# Designing an antibody against a DeoR-type domain

The target is an HTH deoR-type domain-containing protein from Eubacteriales.

Target sequence: MQGTAERRAEIMKKLCRRRKDTIGNLAHELGVSERTVRRDLEALSLSEPIYTQSGRYGGGVYVDEGYSLSRMYMTEEELNVLHKLADFADKQDPCTLSEEEKKQLRAMIAVYTKPKINRKGV

Starting antibody Fv, numbered sequentially along each chain: VH: QVQLQQSGAELVRPGTSVKVSCKASGYDFTNSSMEWIKQRPGQGLEWIGVIIAARGFTNYNEKFRVKATLTADKSSSTAYMQLSSLTSDDSAVYFCARINDDYWGQGTLVTVSA VL: DIVMTQAAPSVPVTPGESVSISCRSSKSLLDSDGGASLFWFLQRPGQSPQVLIYRTSNRASGVPDRFSGSGSGTAFTLRISRVEAEDVGVYYCMQRPEIRLTFGSGTRLEIK

Here is the predicted structure of the unmutated complex.
Amino acid sequence: MQGTAERRAEIMKKLCRRRKDTIGNLAHELGVSERTVRRDLEALSLSEPIYTQSGRYGGGVYVDEGYSLSRMYMTEEELNVLHKLADFADKQDPCTLSEEEKKQLRAMIAVYTKPKINRKGV
Amino acid sequence: QVQLQQSGAELVRPGTSVKVSCKASGYDFTNSSMEWIKQRPGQGLEWIGVIIAARGFTNYNEKFRVKATLTADKSSSTAYMQLSSLTSDDSAVYFCARINDDYWGQGTLVTVSA
Amino acid sequence: DIVMTQAAPSVPVTPGESVSISCRSSKSLLDSDGGASLFWFLQRPGQSPQVLIYRTSNRASGVPDRFSGSGSGTAFTLRISRVEAEDVGVYYCMQRPEIRLTFGSGTRLEIK
């Protein structure tokens, strides 16, 4: 019998590989009820960037684009420093970084920023 | 049956803010998503973002991340969208919707006029 | 973000004829179950949009069988047979496999 922690880790592994799944497919593959999967997803959503949408014409469970279980993400303090440096490079004249290098710097920041479970405005 | 009733038209000045409401009934508002869509006159549809009321989760189209703030009041089953620092580009009809169920609000016209 | 392209901004049609509207995505819309989460909407003049087709080929409730959808991971078609006057409006495709929705630019169906 798979433990709750093991089952939830498997859900995250499946979602990160697939980027989207359905509650029905997850329940089938894990050998549990859909109610159990919903409870698991509720618990995971407290700390993981997963999202559910429902409806008669569609829906699913998604993980934020680019999120990976194996990636080391930067701290907020590290990101603040990099954002300041990127902003400075954008305004520097002349700048030793090419426009493509500035673009790459911003892309690197995005890759190592952990997707947020944003509670803005509540 | 499911209904999404939006607040009335707004005529507002540039540089101000406006808050559009969407009162939902007939479904589990707290555990469901609500999406917001912009349509300028004669133009196509733009997705603004989504809110899931239970935990206040939001995700925004990056174009609207600074412009729009989505909130929800679970006790009144009402979703809100606030638009800040209004310009003429913000003049549009705004819809709240449950797209996957094909439930749409009637739209709220926002007109930004000097 | 996934870009949805509708190349034709309008399509004129004679009532009773058939028409096809095309949509392409910049990325595959296939889900884990092999289906594609592509929607078609109709917005009639002065109305909110309504779903016509979901998951590429399924008709939404109340949609007549003269509307049909087809396609594969990046290329999709809405076909309307025996076009009627009430079919006038703008048709949008939309992707759903990601949380951030994107719409095509729309194709206006016009009666000649």

All structures and binding effects here are computed predictions, and experiments might tell a different story.

## The heavy-chain loops

What does heavy-chain G56H/Y103W do, given that G56 in CDR-H2 grazes target N118 and R119, and Y103 in CDR-H3 rests against target R56?

Predicted binding is essentially unchanged. The histidine only brushes target N118 and the tryptophan finds no lasting partner, suggesting that both positions are peripheral.

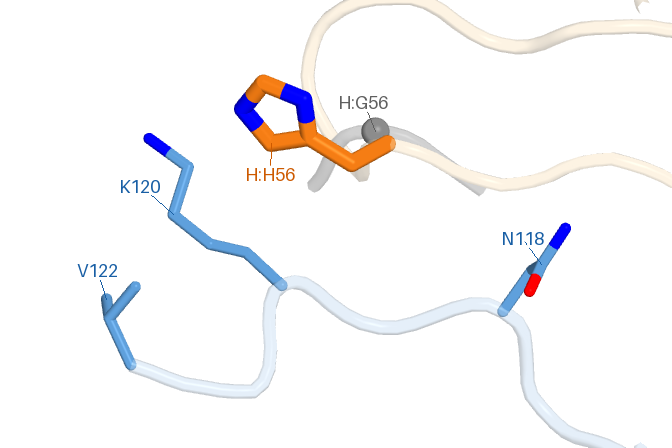
Heavy-chain G56H near target N118, K120 and V122, with the old side chain gray, the new one orange and target residues blue. Dashes in these pictures mark polar contacts in a single prediction; the description keeps to bonds found in a majority of the models.

Heavy-chain S33 in CDR-H1 grazes target Q53, while heavy-chain N100 in CDR-H3 pairs backbones with target R56 and Y57. What follows from heavy-chain S33N/N100S/Y103N, which also replaces the tyrosine against target R56?

Computed binding goes down. The mutant cannot be placed reliably on the target, so no contacts explain the loss.

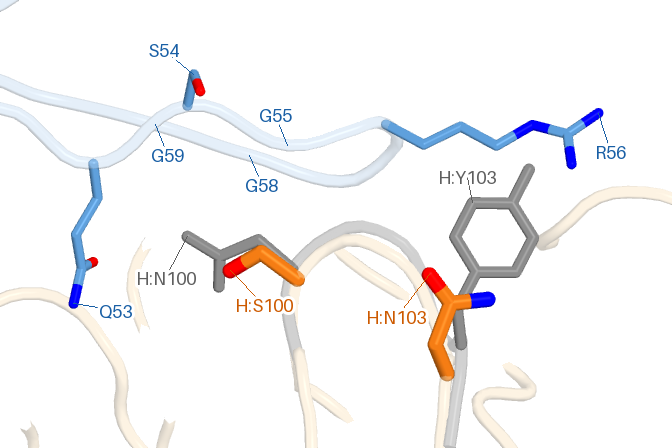
Heavy-chain N100S/Y103N beside target Q53, R56 and G58.

Heavy-chain F57 in CDR-H2 and light-chain I99 in CDR-L3 both lean on target Y51. What if they shrink, through heavy-chain F57S and light-chain I99V?

Predicted affinity holds about level, and the starting design stays. The serine skims target D64 and the valine meets target Y62. New links may offset the lost packing: heavy-chain R55 hydrogen-bonds to the target S45 backbone, and heavy-chain D101 forms a salt bridge with target R56.

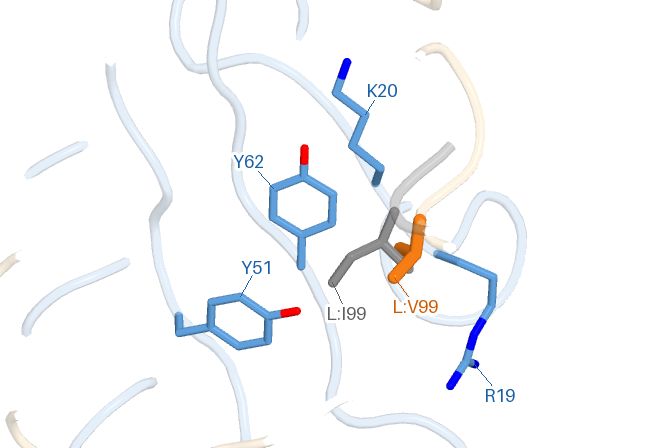
Light-chain I99V near target Y51 and Y62, with the old binder overlaid on the new pose.

How does heavy-chain I52N/F57Y fare with light-chain D31Y? The CDR-H2 isoleucine grazes target T52, the phenylalanine lies against target Y51, and the CDR-L1 aspartate forms a salt bridge with target K20.

Predicted binding is improved, making this the best design so far. The pose shifts: heavy-chain N52 meets target Y51, and light-chain Y31 rests on target T22 and N25. Heavy-chain Y57 spreads over target P49, I50, Y51, D64 and N118, hydrogen-bonding to the N118 backbone. Nearby heavy-chain residues reach target E65. Broader packing plausibly outweighs the lost salt bridge, though no substitution is tested alone.

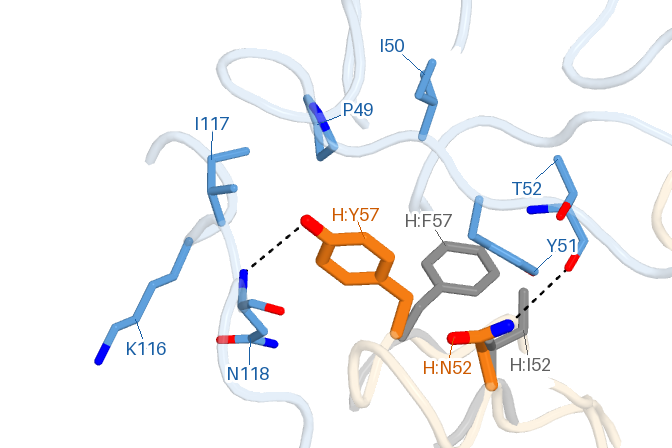
Heavy-chain I52N/F57Y near target P49, Y51 and N118, with the old binder overlaid on the new pose.

## Around target Q53 and Y57

What comes of heavy-chain A53P/N100Y with light-chain A60V? Heavy-chain A53 has no steady partner, the asparagine hydrogen-bonds to the target backbone from R56 to G58, and light-chain A60 in CDR-L2 touches target Y57.

Computed binding hardly moves. The tyrosine keeps the backbone pairing and adds packing against target Q53, the proline stays unengaged, and the valine still touches target Y57. Light-chain V51 and S61 lose that residue, so gains and losses may cancel.

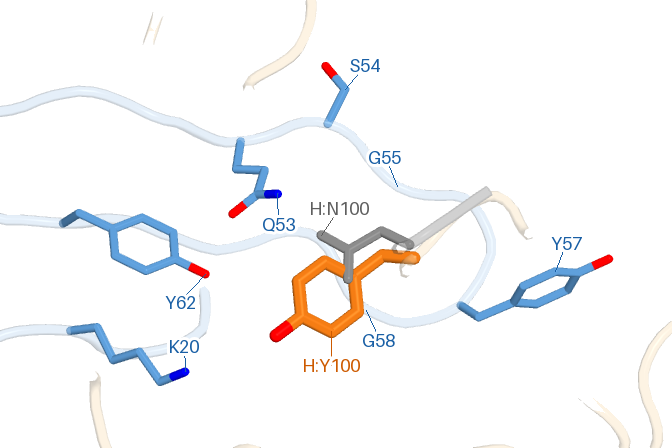
Heavy-chain N100Y among target Q53, Y57 and G58.

Heavy-chain A54 brushes target K120, light-chain Y31 covers target T22 and N25, and light-chain A60 touches target Y57. What does heavy-chain A54L with light-chain Y31E/A60V do?

The combination is expected to hurt. The valine keeps its contact, but neither leucine nor glutamate finds a steady partner, and hydrogen bonds to target N25, G58 and N118 disappear. A flexible, charged glutamate may be a poor stand-in for an aromatic face.

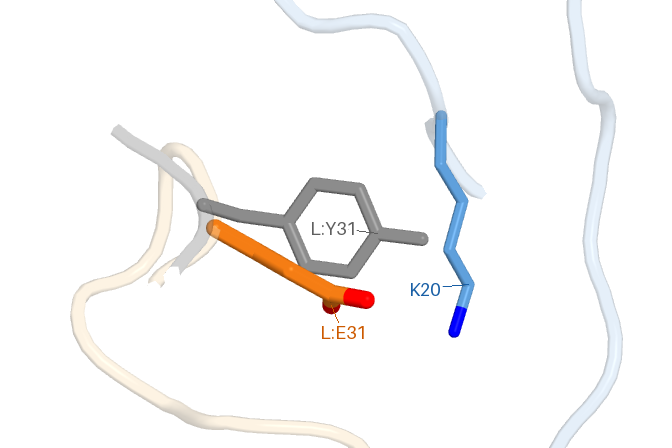
Light-chain Y31E near target K20, with the old binder overlaid on the new pose.

Heavy-chain Y57 covers the patch around target Y51, and light-chain framework residue Y54 lies against target Y57. What happens with heavy-chain Y57E and light-chain Y54L?

Predicted affinity falls sharply, and no dependable pose emerges. Removing both rings probably costs packing, and the glutamate could be repelled by target D64.

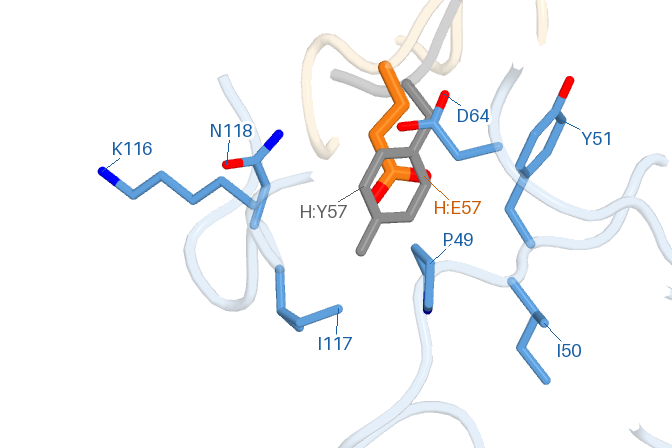
Heavy-chain Y57E laid onto the earlier pose, near target P49, Y51 and D64.

What about heavy-chain S33N/N100Y, where the serine touches target Q53 and the asparagine follows the target backbone from R56 to G58?

Predicted affinity rises, and this becomes the best design so far. Heavy-chain N33 contacts target Y51 and hydrogen-bonds to target Q53 and the T52 backbone. Heavy-chain Y100 rests on target Q53 and keeps the backbone pairing. The longer amide seems to reach partners that serine cannot. Both substitutions appear in earlier mutants without a predicted gain, so they may depend on each other or on their surroundings.

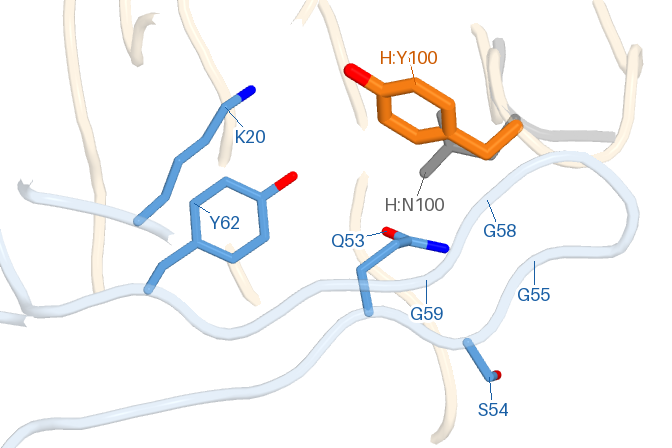
Heavy-chain N100Y beside target Q53, G58 and G59.

## CDR-H1, CDR-H2 and CDR-L1

How does heavy-chain S32T/T58D turn out, when the serine skims target Q53 and the threonine's backbone hydrogen-bonds to target D64 and E65?

It brings a large predicted loss and an uncertain pose. An aspartate beside those acidic residues could be repelled, although the branched threonine at heavy-chain position 32 may also contribute.

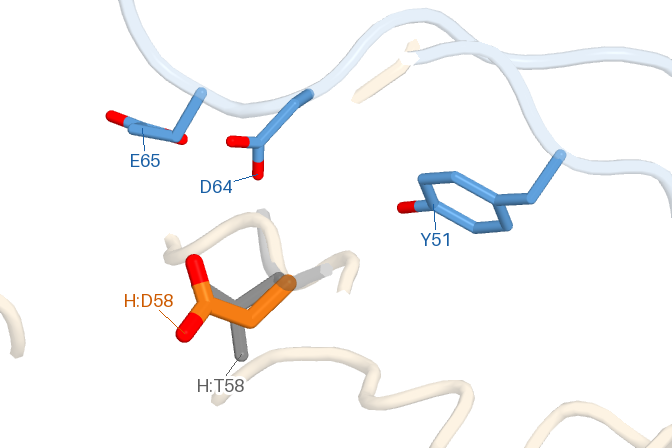
Heavy-chain T58D laid onto the earlier pose, near target Y51, D64 and E65.

Light-chain S32 hydrogen-bonds to target N25, H28 and E29, and light-chain Y54 flanks target Y57. What is the effect of light-chain S32N/Y54L?

Predicted binding is greatly reduced, with no trustworthy placement. Both mutants carrying light-chain Y54L fare badly, hinting that this ring matters, but asparagine might also fit poorly against the target helix.

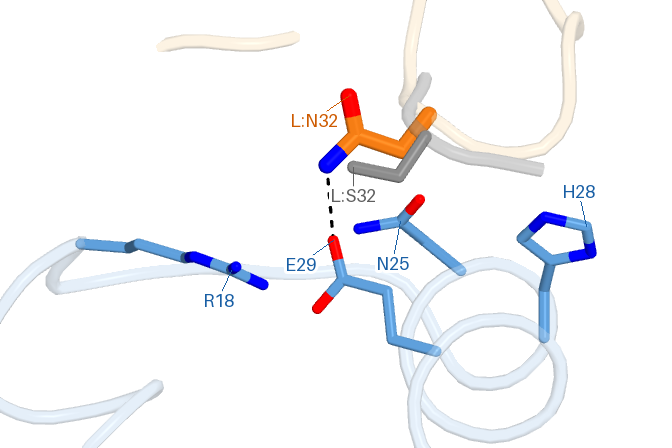
Light-chain S32N beside target N25, H28 and E29.

Heavy-chain N33 engages target Y51, T52 and Q53, and heavy-chain R55 hydrogen-bonds to the target S45 backbone. Where does heavy-chain N33S/R55Y lead?

Computed binding goes down steeply. The serine keeps only packing against target Q53, and the tyrosine lies against target N118 and R119. That packing apparently cannot replace the hydrogen bonds lost at both positions.

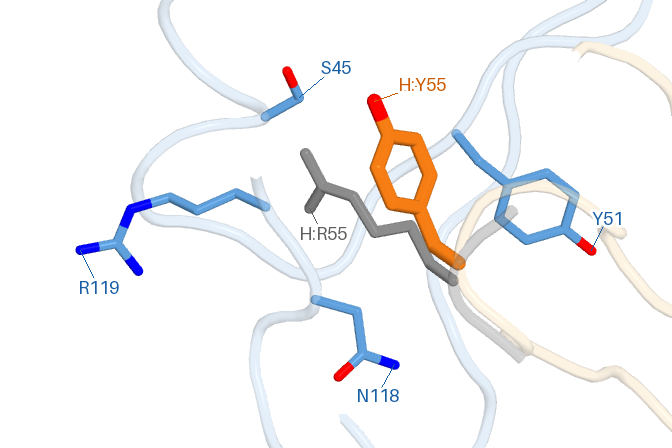
Heavy-chain R55Y with target S45, N118 and R119.

What does heavy-chain S32G/Y57H/D102Y do? The serine brushes target Q53, the tyrosine covers target P49 to Y51 and D64, and the CDR-H3 aspartate touches target Y57.

It is expected to hurt considerably. Without a reliable pose, a floppier CDR-H1, a smaller CDR-H2 ring and crowding of target Y57 remain only possible causes.

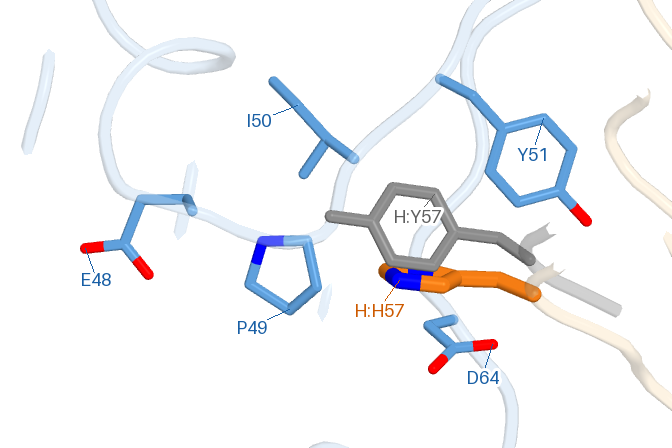
Heavy-chain Y57H laid onto the earlier pose, near target P49, Y51 and D64.

## The light-chain loops and their heavy-chain neighbors

In CDR-L3, light-chain R96 contacts target G58 and G59 and lies close to target K20, which light-chain P97 grazes. How does light-chain R96N/P97Y fare?

Computed binding goes up, giving a new best design so far. The asparagine retains a backbone hydrogen bond to target K20, which the tyrosine only brushes. Removing a positive charge beside that lysine plausibly relieves repulsion, though the substitutions are not tested separately. Elsewhere, heavy-chain S32 gains a hydrogen bond to target Q53, and light-chain D33 gains one to the target N25 backbone.

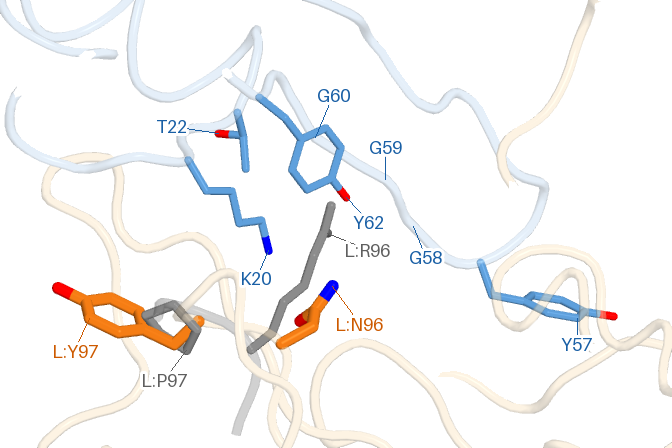
Light-chain R96N/P97Y near target K20, G58 and G59.

What follows from heavy-chain Y57H/Y103W, when the first tyrosine covers target P49 to Y51 and D64 and the second now just skims target R56?

Predicted binding is reduced. Histidine keeps only target D64, and tryptophan has no stable contact. Since heavy-chain Y103W is tolerated in an earlier mutant, lost packing around target Y51 is the likelier cause.

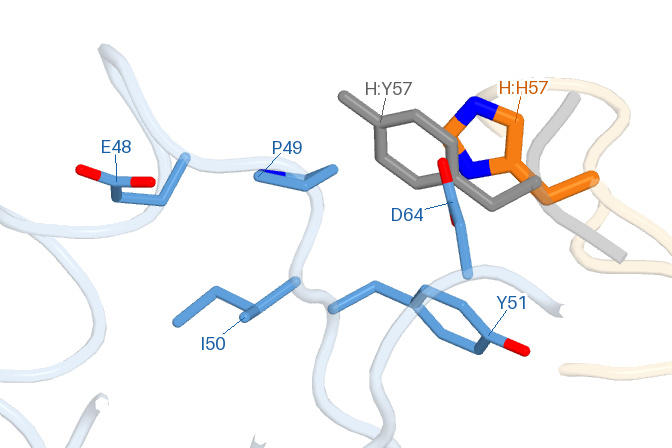
Heavy-chain Y57H beside target P49, I50, Y51 and D64.

Does light-chain A60V/I99V make a difference, with the alanine against target Y57 and the isoleucine against target Y62?

Predicted binding is about unchanged, so neither is kept. Both valines retain those partners, and light-chain V99 adds target R19 and K20. Heavy-chain hydrogen bonds to target N118 appear while light-chain V51 and S61 release target Y57, perhaps an even trade.

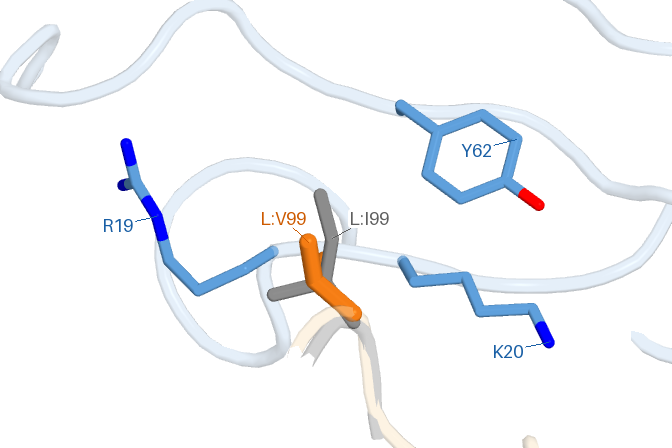
Light-chain I99V near target R19, K20 and Y62, with the old binder overlaid on the new pose.

And light-chain A60L/Y97F, where the alanine touches target Y57 and the tyrosine grazes target K20?

Predicted affinity falls. Both new residues keep those contacts, while light-chain V51 and S61 lose target Y57. Leucine may be too bulky, but the same contacts vanish in valine mutants at no predicted cost, so they do not explain the result.

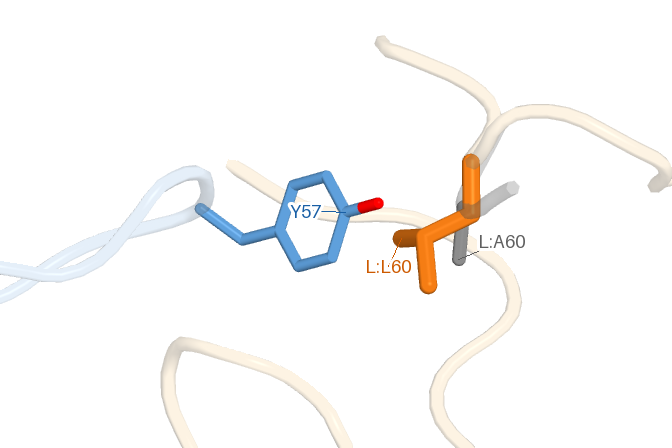
Light-chain A60L beside target Y57.

Heavy-chain D101 touches target G55 and hydrogen-bonds to the target R56 backbone, while light-chain D33 engages target N25 and H28. What happens with heavy-chain D101S and light-chain D33S?

The result is a predicted loss. Light-chain S33 still hydrogen-bonds to target N25, but heavy-chain S101 merely brushes target S54 to Y57, and heavy-chain S32 loses its bond to target Q53. Serine may be too short to hold the target loop as aspartate does.

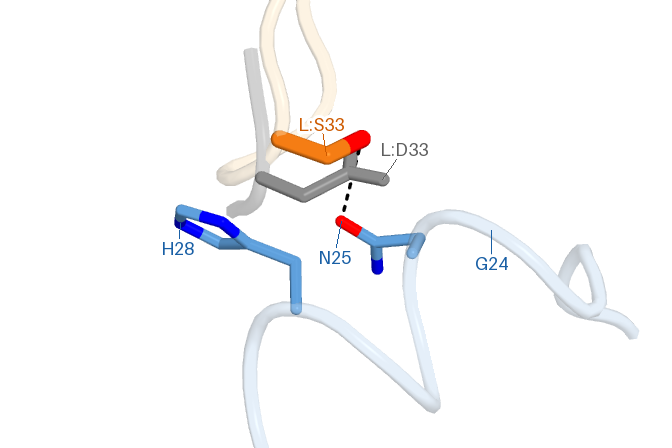
Light-chain D33S beside target G24, N25 and H28.

## The whole interface

The best design overall carries heavy-chain S33N/I52N/F57Y/N100Y and light-chain D31Y/R96N/P97Y. Its predicted binding is greatly improved over the start, and its interface is modelled with confidence.

Final sequence: VH: QVQLQQSGAELVRPGTSVKVSCKASGYDFTNSNMEWIKQRPGQGLEWIGVINAARGYTNYNEKFRVKATLTADKSSSTAYMQLSSLTSDDSAVYFCARIYDDYWGQGTLVTVSA VL: DIVMTQAAPSVPVTPGESVSISCRSSKSLLYSDGGASLFWFLQRPGQSPQVLIYRTSNRASGVPDRFSGSGSGTAFTLRISRVEAEDVGVYYCMQNYEIRLTFGSGTRLEIK

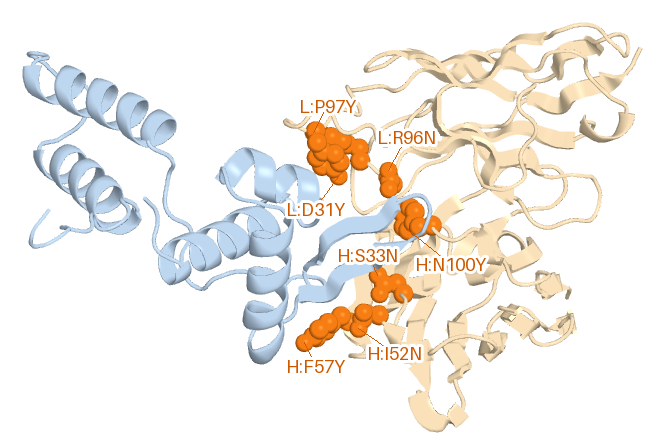
The final complex, with the target pale blue, the binder pale orange and side chains that differ from the start as orange spheres.

Because the substitutions come in groups, preferences at single positions are inferences. Around target Y51 and Q53, the predictions favor tyrosines at heavy-chain 57 and 100 for packing, supported by heavy-chain N52 and by hydrogen bonds from heavy-chain S32, N33 and, toward target S45, R55. The target loop at R56 and Y57 is held by the heavy-chain Y100 backbone and D101 side chain, with target Y57 nestled among heavy-chain D102, aromatic light-chain F39 and Y54, and a small residue at light-chain 60. They also favor light-chain Y31 and compact polar neighbors near target N25, and a neutral light-chain 96 beside target K20.

The predictions disfavor mutants that put acidic residues at heavy-chain 57 or 58 near target D64 and E65, shrink heavy-chain Y57 to histidine, remove the rings at light-chain 31 or 54, shorten heavy-chain N33 or D101 to serine, or enlarge light-chain A60 to leucine.